# Substitutions in a minibinder against diphthine–ammonia ligase

The target is bacterial diphthine–ammonia ligase.

Target sequence: MKKKIWLSWSTGKDSAYTLYRLQSENRMAVESLLTTITTDYERVSMHSTQKKCLDLQSESLGLPIVKVEIPSKCTNEIYENQFLSALNAAKTEGIDYIAYGDLFLDDIKTYRQNLHKKVEIKPIFPLWGLETKTLARQMIDLGFEAFITCIDSKKLPKSFAGRKYDHSFIDDLPDSVDPCGENGEFHTFVYNGPIFKKTISAEVGEIVERDGFIFADVAAY

Starting binder: MLTDRELIERAERRGFDPSSRAGVALRKLEARAAGEVTVVVDPYTGRLMSVEQARQYLRDRLDR

Structure prediction before any mutation:
């Protein structure tokens, strides 16, 4: 009998590759994506874009999304309570594991493990400890396509925002930058790959700078 | 580079808005200094902030 999985879904390449790995396992069945959603963005357009992009990913992957709602000014207690509510729902539905695409941030992994001890659902980390330069190129070679939607301007030049996540992007990265962006150097929106039933039509829109970060809006349809 | 204690002390003196990116980064480091394993949500990205990101955000703000 297959293990039933909810997958923590960030919209980005790492969670997409995690889904690919889990679907390649005969012993695993991913039943749903699990995504945190900010409910009160300062800009109304960010909320609408977030919802539309997630809906398009859900449709193309053929998977429902369980949404964890948090405010934009989220306390630790609010985050924990909202996430525990989702974990309890997963337990009620008979879910065996929550999968996370974390690569090497020990504090985040430890927090997730501690949170899961409060509920009888174990976390799994299918990508943990993989060498990130090799992983980045493997994802690209497998046909995953993504845009760079956020960069830390202290770690990457502004020109990296809105680029495609391809071998040229990896070649251009400063040596100090993790090729998977695990340290928060950049984030991605994935619109195609082997797990997608069809390519999401996506293009980069407005570039916005806020407090040391450069955001590239994604228009998806 | 400043230690976590020095970062915390300087950030506390600056009096950052508790809900700002710098304020949540300070909260992350304060919790770590107290021996707590916790997370904070980055108010601009909605993602969990790592300890190293919190250090970097505070360094950048203290340099301004």
């Amino acid at each position: 009998m297959k293990k039933k999985i909810w997958l923590s879904w960030s919209t980005g390449k790492d969670s997409a590759y995690t889904l690919y790995r889990l679907q390649s396992e005969n012993r695993m069945a991913v039943e749903s994506l699990l995504t945190t959603i900010t409910t009160d963005y300062e800009r109304v357009s960010m909320h609408s874009t977030q919802k539309k992009c997630l809906d398009l990913q859900s449709e193309s992957l053929g998977l429902p999304i369980v949404k964890v709602e948090i405010p934009s000014k989220c306390t630790n207690e609010i985050y924990e309570n909202q996430f525990l509510s989702a974990l309890n729902a997963a337990k009620t539905e008979g879910i065996d594991y929550i999968a996370y695409g974390d690569l090497f941030l020990d504090d985040i992994k430890t927090y997730r493990q501690n949170l899961h001890k409060k509920v009888e659902i174990k976390p799994i980390f299918p990508l943990w400890g993989l060498e990130t330069k090799t992983l980045a190129r493997q994802m690209i070679d497998l046909g995953f396509e993504a845009f760079i939607t956020c960069i830390d301007s202290k770690k990457l030049p502004k020109s990296f925002a809105g680029r495609k996540y391809d071998h040229s992007f990896i070649d251009d990265l400063p040596d100090s930058v993790d090729p998977c962006g695990e340290n928060g150097e950049f984030h991605t929106f994935v619109y195609n790959g082997p797990i997608f039933k069809k390519t999401i039509s996506a293009e980069v829109g407005e570039i916005v700078e806020r407090d040391g970060f450069i955001f590239a809006d994604v228009a998806a349809y | 580079m400043l230690t976590d204690r020095e970062l915390i002390e300087r950030a506390e003196r600056r009096g950052f808005d508790p809900s700002s990116r710098a304020g949540v980064a300070l909260r992350k480091l304060e919790a770590r200094a107290a021996g707590e394993v916790t997370v904070v949500v980055d108010p601009y990205t909605g993602r969990l902030m790592s300890v190293e990101q919190a250090r970097q955000y505070l360094r950048d703000r203290l340099d301004r």

Every structure and binding outcome here is computed; none comes from an experiment.

## Val41 to His, Arg61 to Asn

What do a loop histidine and a helix 3 asparagine do for the binder?

Prediction: The variant comes out far behind the start, which remains the working design. Val41 rests against the target's Ile70, Cys74 and Tyr79, while Arg61 grazes target Asp211. Polar histidine may suit that greasy patch poorly, but the variant cannot be placed reliably, and neither substitution is isolated.

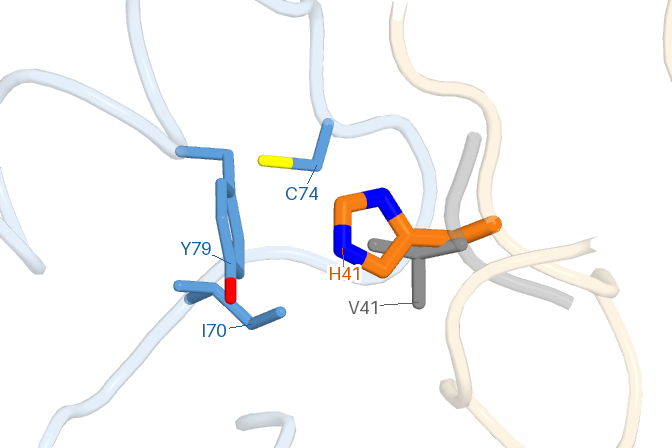
Val41 to His, old side chain gray and new orange, with target Ile70, Cys74 and Tyr79 in blue. In every panel, a dashed line is a polar contact in that particular model; the description keeps to bonds found in a majority of the models.

## Val24 to Ala, Val39 to Pro, Tyr44 to Arg

What if helix 2 takes alanine, and the loop proline and arginine?

Prediction: This variant comes out ahead and becomes the working design. Arg44 forms a salt bridge with target Asp211, which tyrosine only leaned on. Pro39 keeps valine's packing against target Tyr79 and Tyr111 but loses its backbone hydrogen bond to Asn76. Position 24 makes no lasting contact. The charge pairing may help, though credit cannot be assigned.

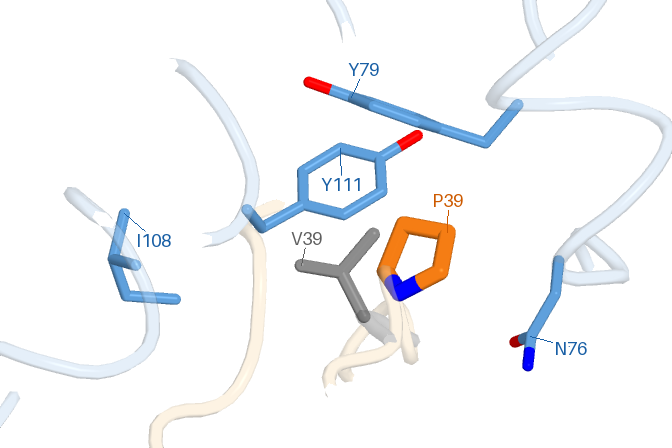
Val39 to Pro, with target Asn76, Tyr79, Ile108 and Tyr111.

## Arg21 to Val

How does a short, nonpolar side chain fare here in helix 2?

Prediction: Binding is modelled as tighter, and Val21 is kept. Arginine lay against target Phe213; valine only brushes Asp211, and binder Arg44 loses its salt bridge. These contacts do not explain the gain.

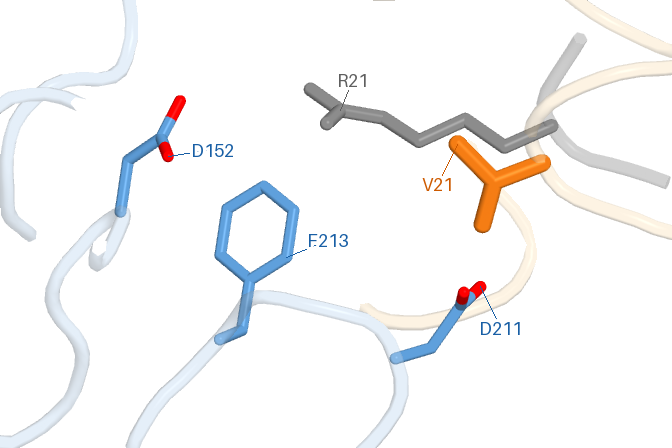
Arg21 to Val, with target Asp152, Asp211 and Phe213.

## Val41 to Ile, Thr45 to Asn, Gln53 to Glu

What follows from slightly larger loop residues and an acid in helix 3?

Prediction: The variant falls far behind. Ile41 adds contact with target Ile70, Asn45 hydrogen-bonds to His187, and position 53 switches its hydrogen bond from the backbone of Glu182 to Gly184. Binder Leu48, Ser50 and Tyr57 all lose packing, which may outweigh those additions.

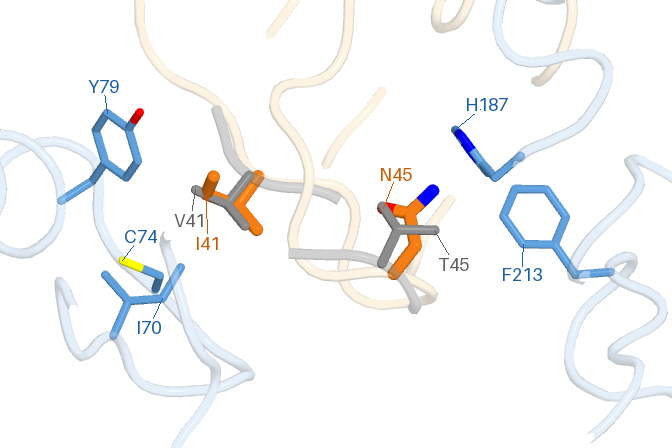
Val41 to Ile and Thr45 to Asn, with target Ile70, Cys74, Tyr79 and His187.

## Asp42 to His, Asp63 to Glu

What comes of replacing aspartates in the loop and helix 3?

Prediction: The pair comes out ahead and joins the working design. Unlike aspartate, His42 settles against target Phe213, while position 63 still lacks a steady partner. Binder Val21 and Arg44 gain packing with target Asp211, and Thr45 with Phe215. Ring against ring is a plausible reason, though His42 is never tested alone.

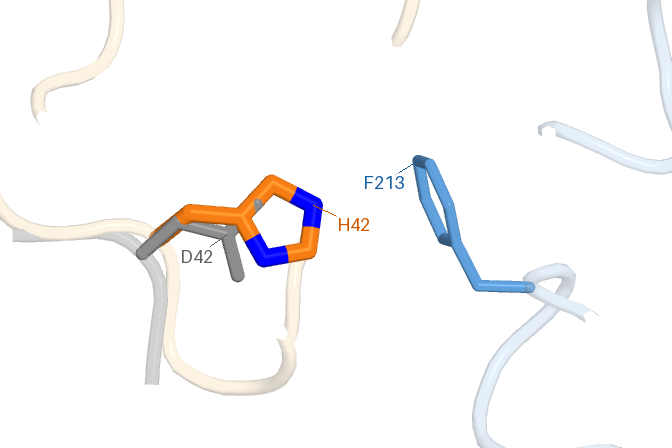
Asp42 to His, with target Phe213.

## Thr38 to Ser

Does this loop residue's methyl group matter?

Prediction: The variant comes out about level, so Thr38 stays. Either residue only skims target Asn76 and Tyr111, suggesting the methyl contributes little.

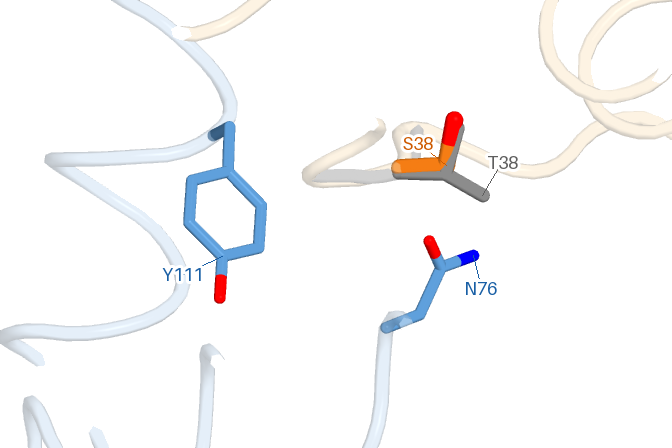
Thr38 to Ser, with target Asn76 and Tyr111.

## Pro43 to Glu, Arg47 to Thr

What if the loop becomes more negative?

Prediction: Much weaker binding is expected. Arg47 hydrogen-bonds to the target's Ser10 backbone and His187, whereas short threonine scarcely reaches His187. Glu43 meets target Ser72 and Lys73 more fully than proline, apparently without compensating.

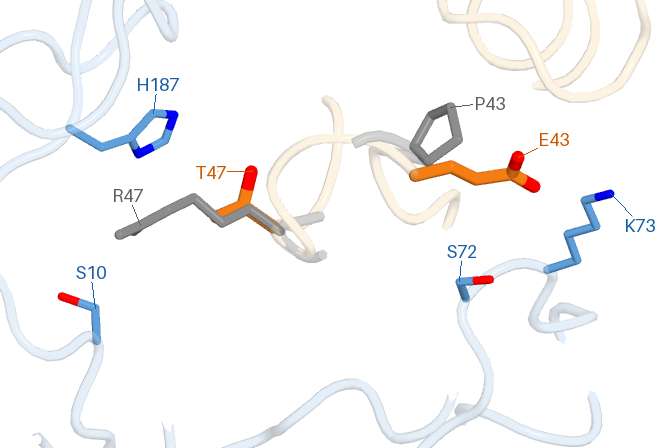
Pro43 to Glu and Arg47 to Thr, with target Ser10, Ser72, Lys73 and His187.

## Lys28 to Arg, Arg44 to Glu, Asp60 to Glu

How does a loop charge reversal fare alongside conservative helix substitutions?

Prediction: It lands far behind. Positions 28 and 60 keep their salt bridges to target Asp107 and Lys155. Arg44 pairs with target Asp211 again in the working design; Glu44 pairs with Arg210 instead but sits beside Asp211. Repulsion between the acids may contribute.

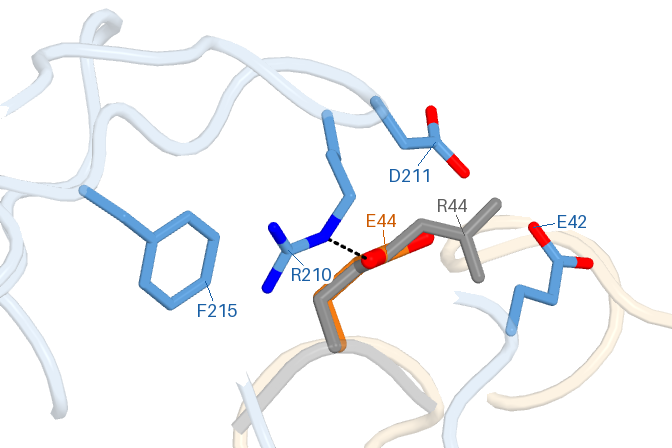
Arg44 to Glu, with target Arg210, Asp211 and Phe215.

## Arg32 to Thr, Tyr57 to Phe

What happens when helix 2 sheds a charge and helix 3 a hydroxyl?

Prediction: Modelled binding is essentially unchanged, and neither is adopted. Position 32 has no regular target partner, and either ring at 57 meets target Phe213, so the hydroxyl seems dispensable.

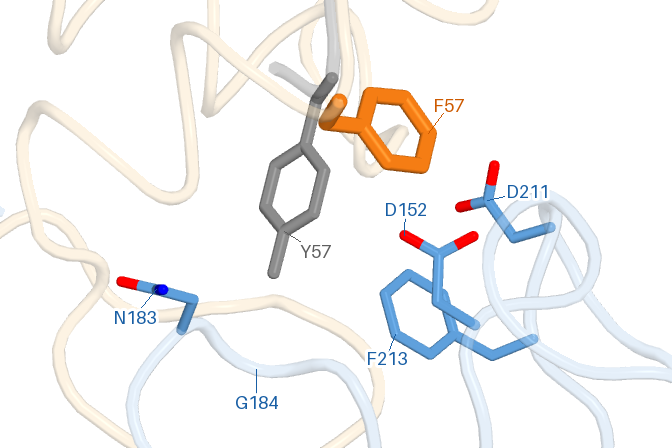
Tyr57 to Phe, with target Asp152, Asp211 and Phe213.

## Pro39 to His, Arg61 to Glu

And a loop histidine with a charge reversal in helix 3?

Prediction: This pair trails by a wide margin. His39 retains proline's packing and adds hydrogen bonds to target Asn76 and Tyr111. Glu61, however, gives up arginine's salt bridge and hydrogen bond to target Asp211, and binder Val41 leaves Cys74. Either loss could matter.

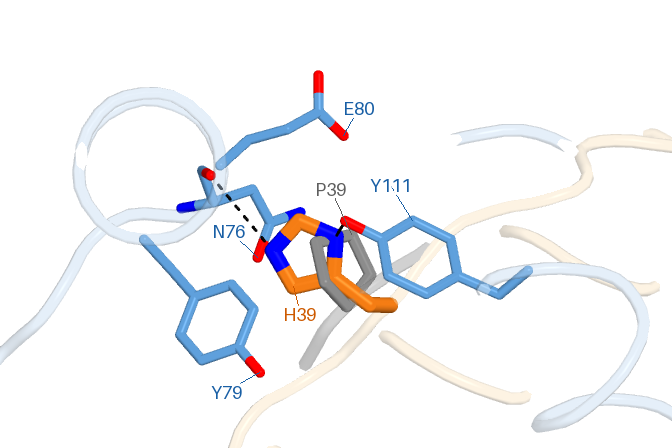
Pro39 to His, with target Asn76, Tyr79 and Tyr111.

## Gln53 to Tyr

How does an aromatic ring compare with this helix 3 amide?

Prediction: Tyrosine comes out behind. Glutamine hydrogen-bonds to the target's Glu182 backbone and lies against Asn183; tyrosine turns to Asp152 and Lys155. Binder Val21 also loses its hold on target Asp211 and Phe213, suggesting the ring disturbs the wider fit.

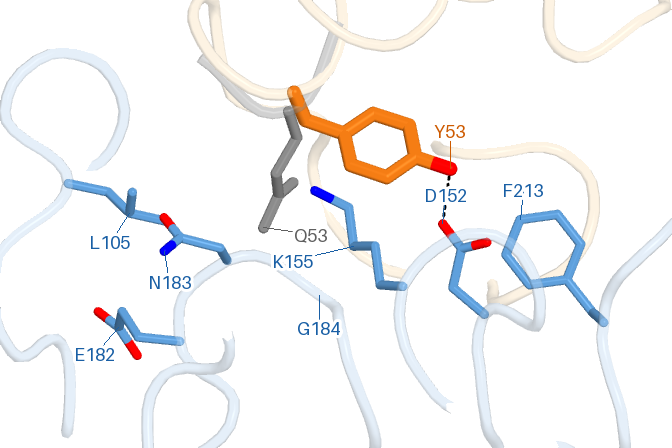
Gln53 to Tyr, with target Asp152, Lys155, Glu182 and Asn183.

## Pro39 to Val, Leu48 to Ile, Tyr57 to Phe

What do these nonpolar replacements in the loop and helix 3 bring?

Prediction: The variant is expected to bind more weakly. All three positions keep their partners, including target Tyr79 and Ile108 for position 48, so the contacts offer no clear explanation. Phe57 appears earlier in a level variant, which tentatively points to side-chain shape in the loop.

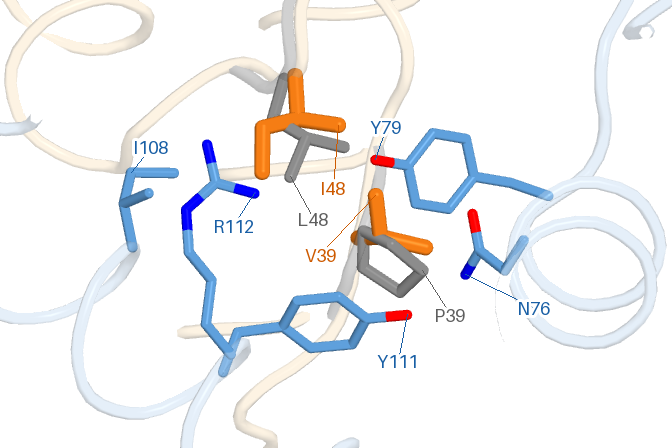
Pro39 to Val and Leu48 to Ile, with target Tyr79, Ile108 and Tyr111.

## Lys28 to Tyr, Pro43 to Asp, Arg47 to His

What if rings replace positive charges in helix 2 and the loop, alongside a new acid?

Prediction: The result is far behind. Tyr28 loses lysine's salt bridge to target Asp107. His47 still bonds to target His187 but misses Ser10. The new hydrogen bond from Asp43 to the target's Lys73 backbone seems insufficient to offset this.

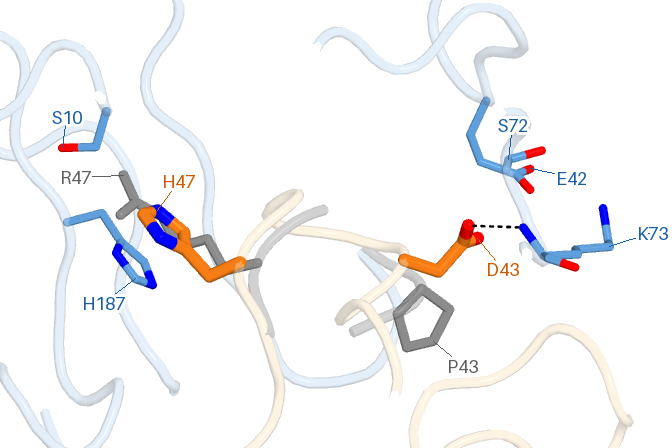
Pro43 to Asp and Arg47 to His, with target Ser10, Lys73 and His187.

## Ser50 to Ile, Tyr57 to Trp

What does more nonpolar surface do in the loop and helix 3?

Prediction: The variant drops far behind, with no dependable placement on the target. Ser50 normally nestles against target Leu105 and Ile108, and Tyr57 against Phe213. Crowding at either site is possible.

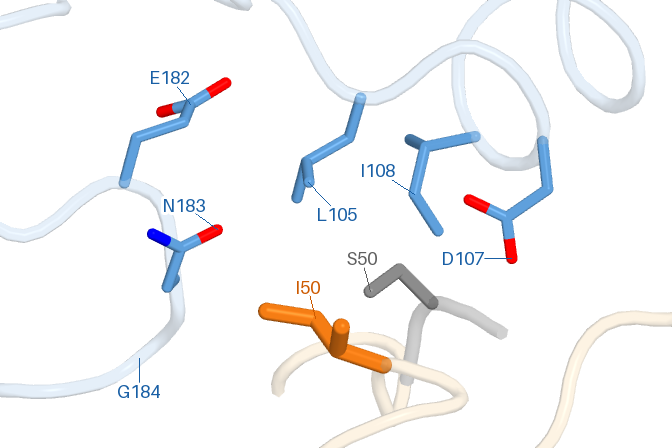
Ser50 to Ile, with target Leu105, Asp107 and Ile108.

## Leu48 to Tyr, Ser50 to Val, Val51 to Arg

How do larger residues fare where the loop enters helix 3?

Prediction: They come out far behind, and the complex is too uncertain to read. The original residues fit against target Tyr79, Leu105, Asp107 and Ile108, with Val51's backbone bonding to Asp107. This surface may have little spare room.

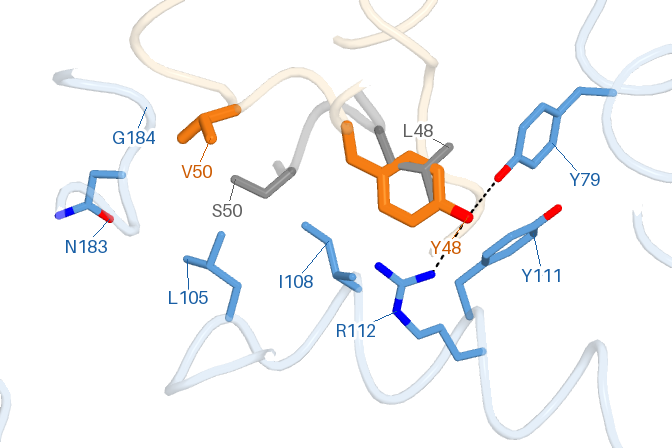
Leu48 to Tyr and Ser50 to Val, with target Tyr79, Leu105 and Ile108.

## What does this target want from a binder?

The best design, far ahead of the start in the prediction, carries Arg21 to Val, Val24 to Ala, Val39 to Pro, Asp42 to His, Tyr44 to Arg and Asp63 to Glu.

Final binder: MLTDRELIERAERRGFDPSSVAGAALRKLEARAAGEVTPVVHPRTGRLMSVEQARQYLRDRLER

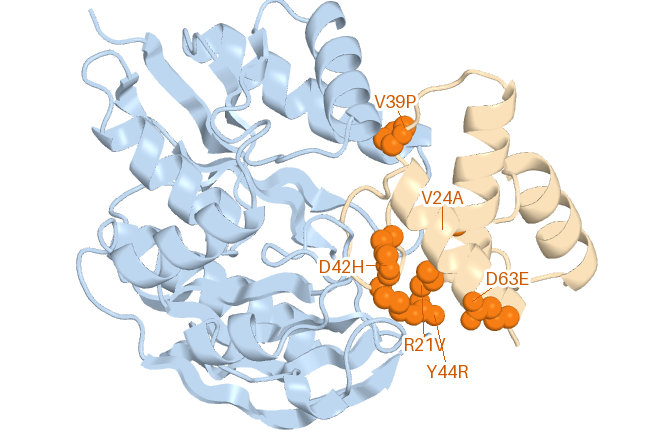
The final complex, target pale blue and binder pale orange, with substituted side chains as orange spheres.

The predictions favor compact nonpolar residues around target Tyr79 (binder Pro39, Val41 and Leu48), with small Ser50 beside target Leu105. Around target Phe213, they favor valine at 21 and rings at 42 and 57.

The preferred polar partners are binder Lys28 for target Asp107, Arg44 and Arg61 for Asp211, Arg47 for Ser10 and His187, and Gln53 for the Glu182 backbone.

They disfavor acids at 44 or 61, shorter residues at 47, added bulk at 41, 48 or 50, and tyrosine at 53. Most of these preferences are inferred from combined substitutions; only those at 21 and 53 are isolated.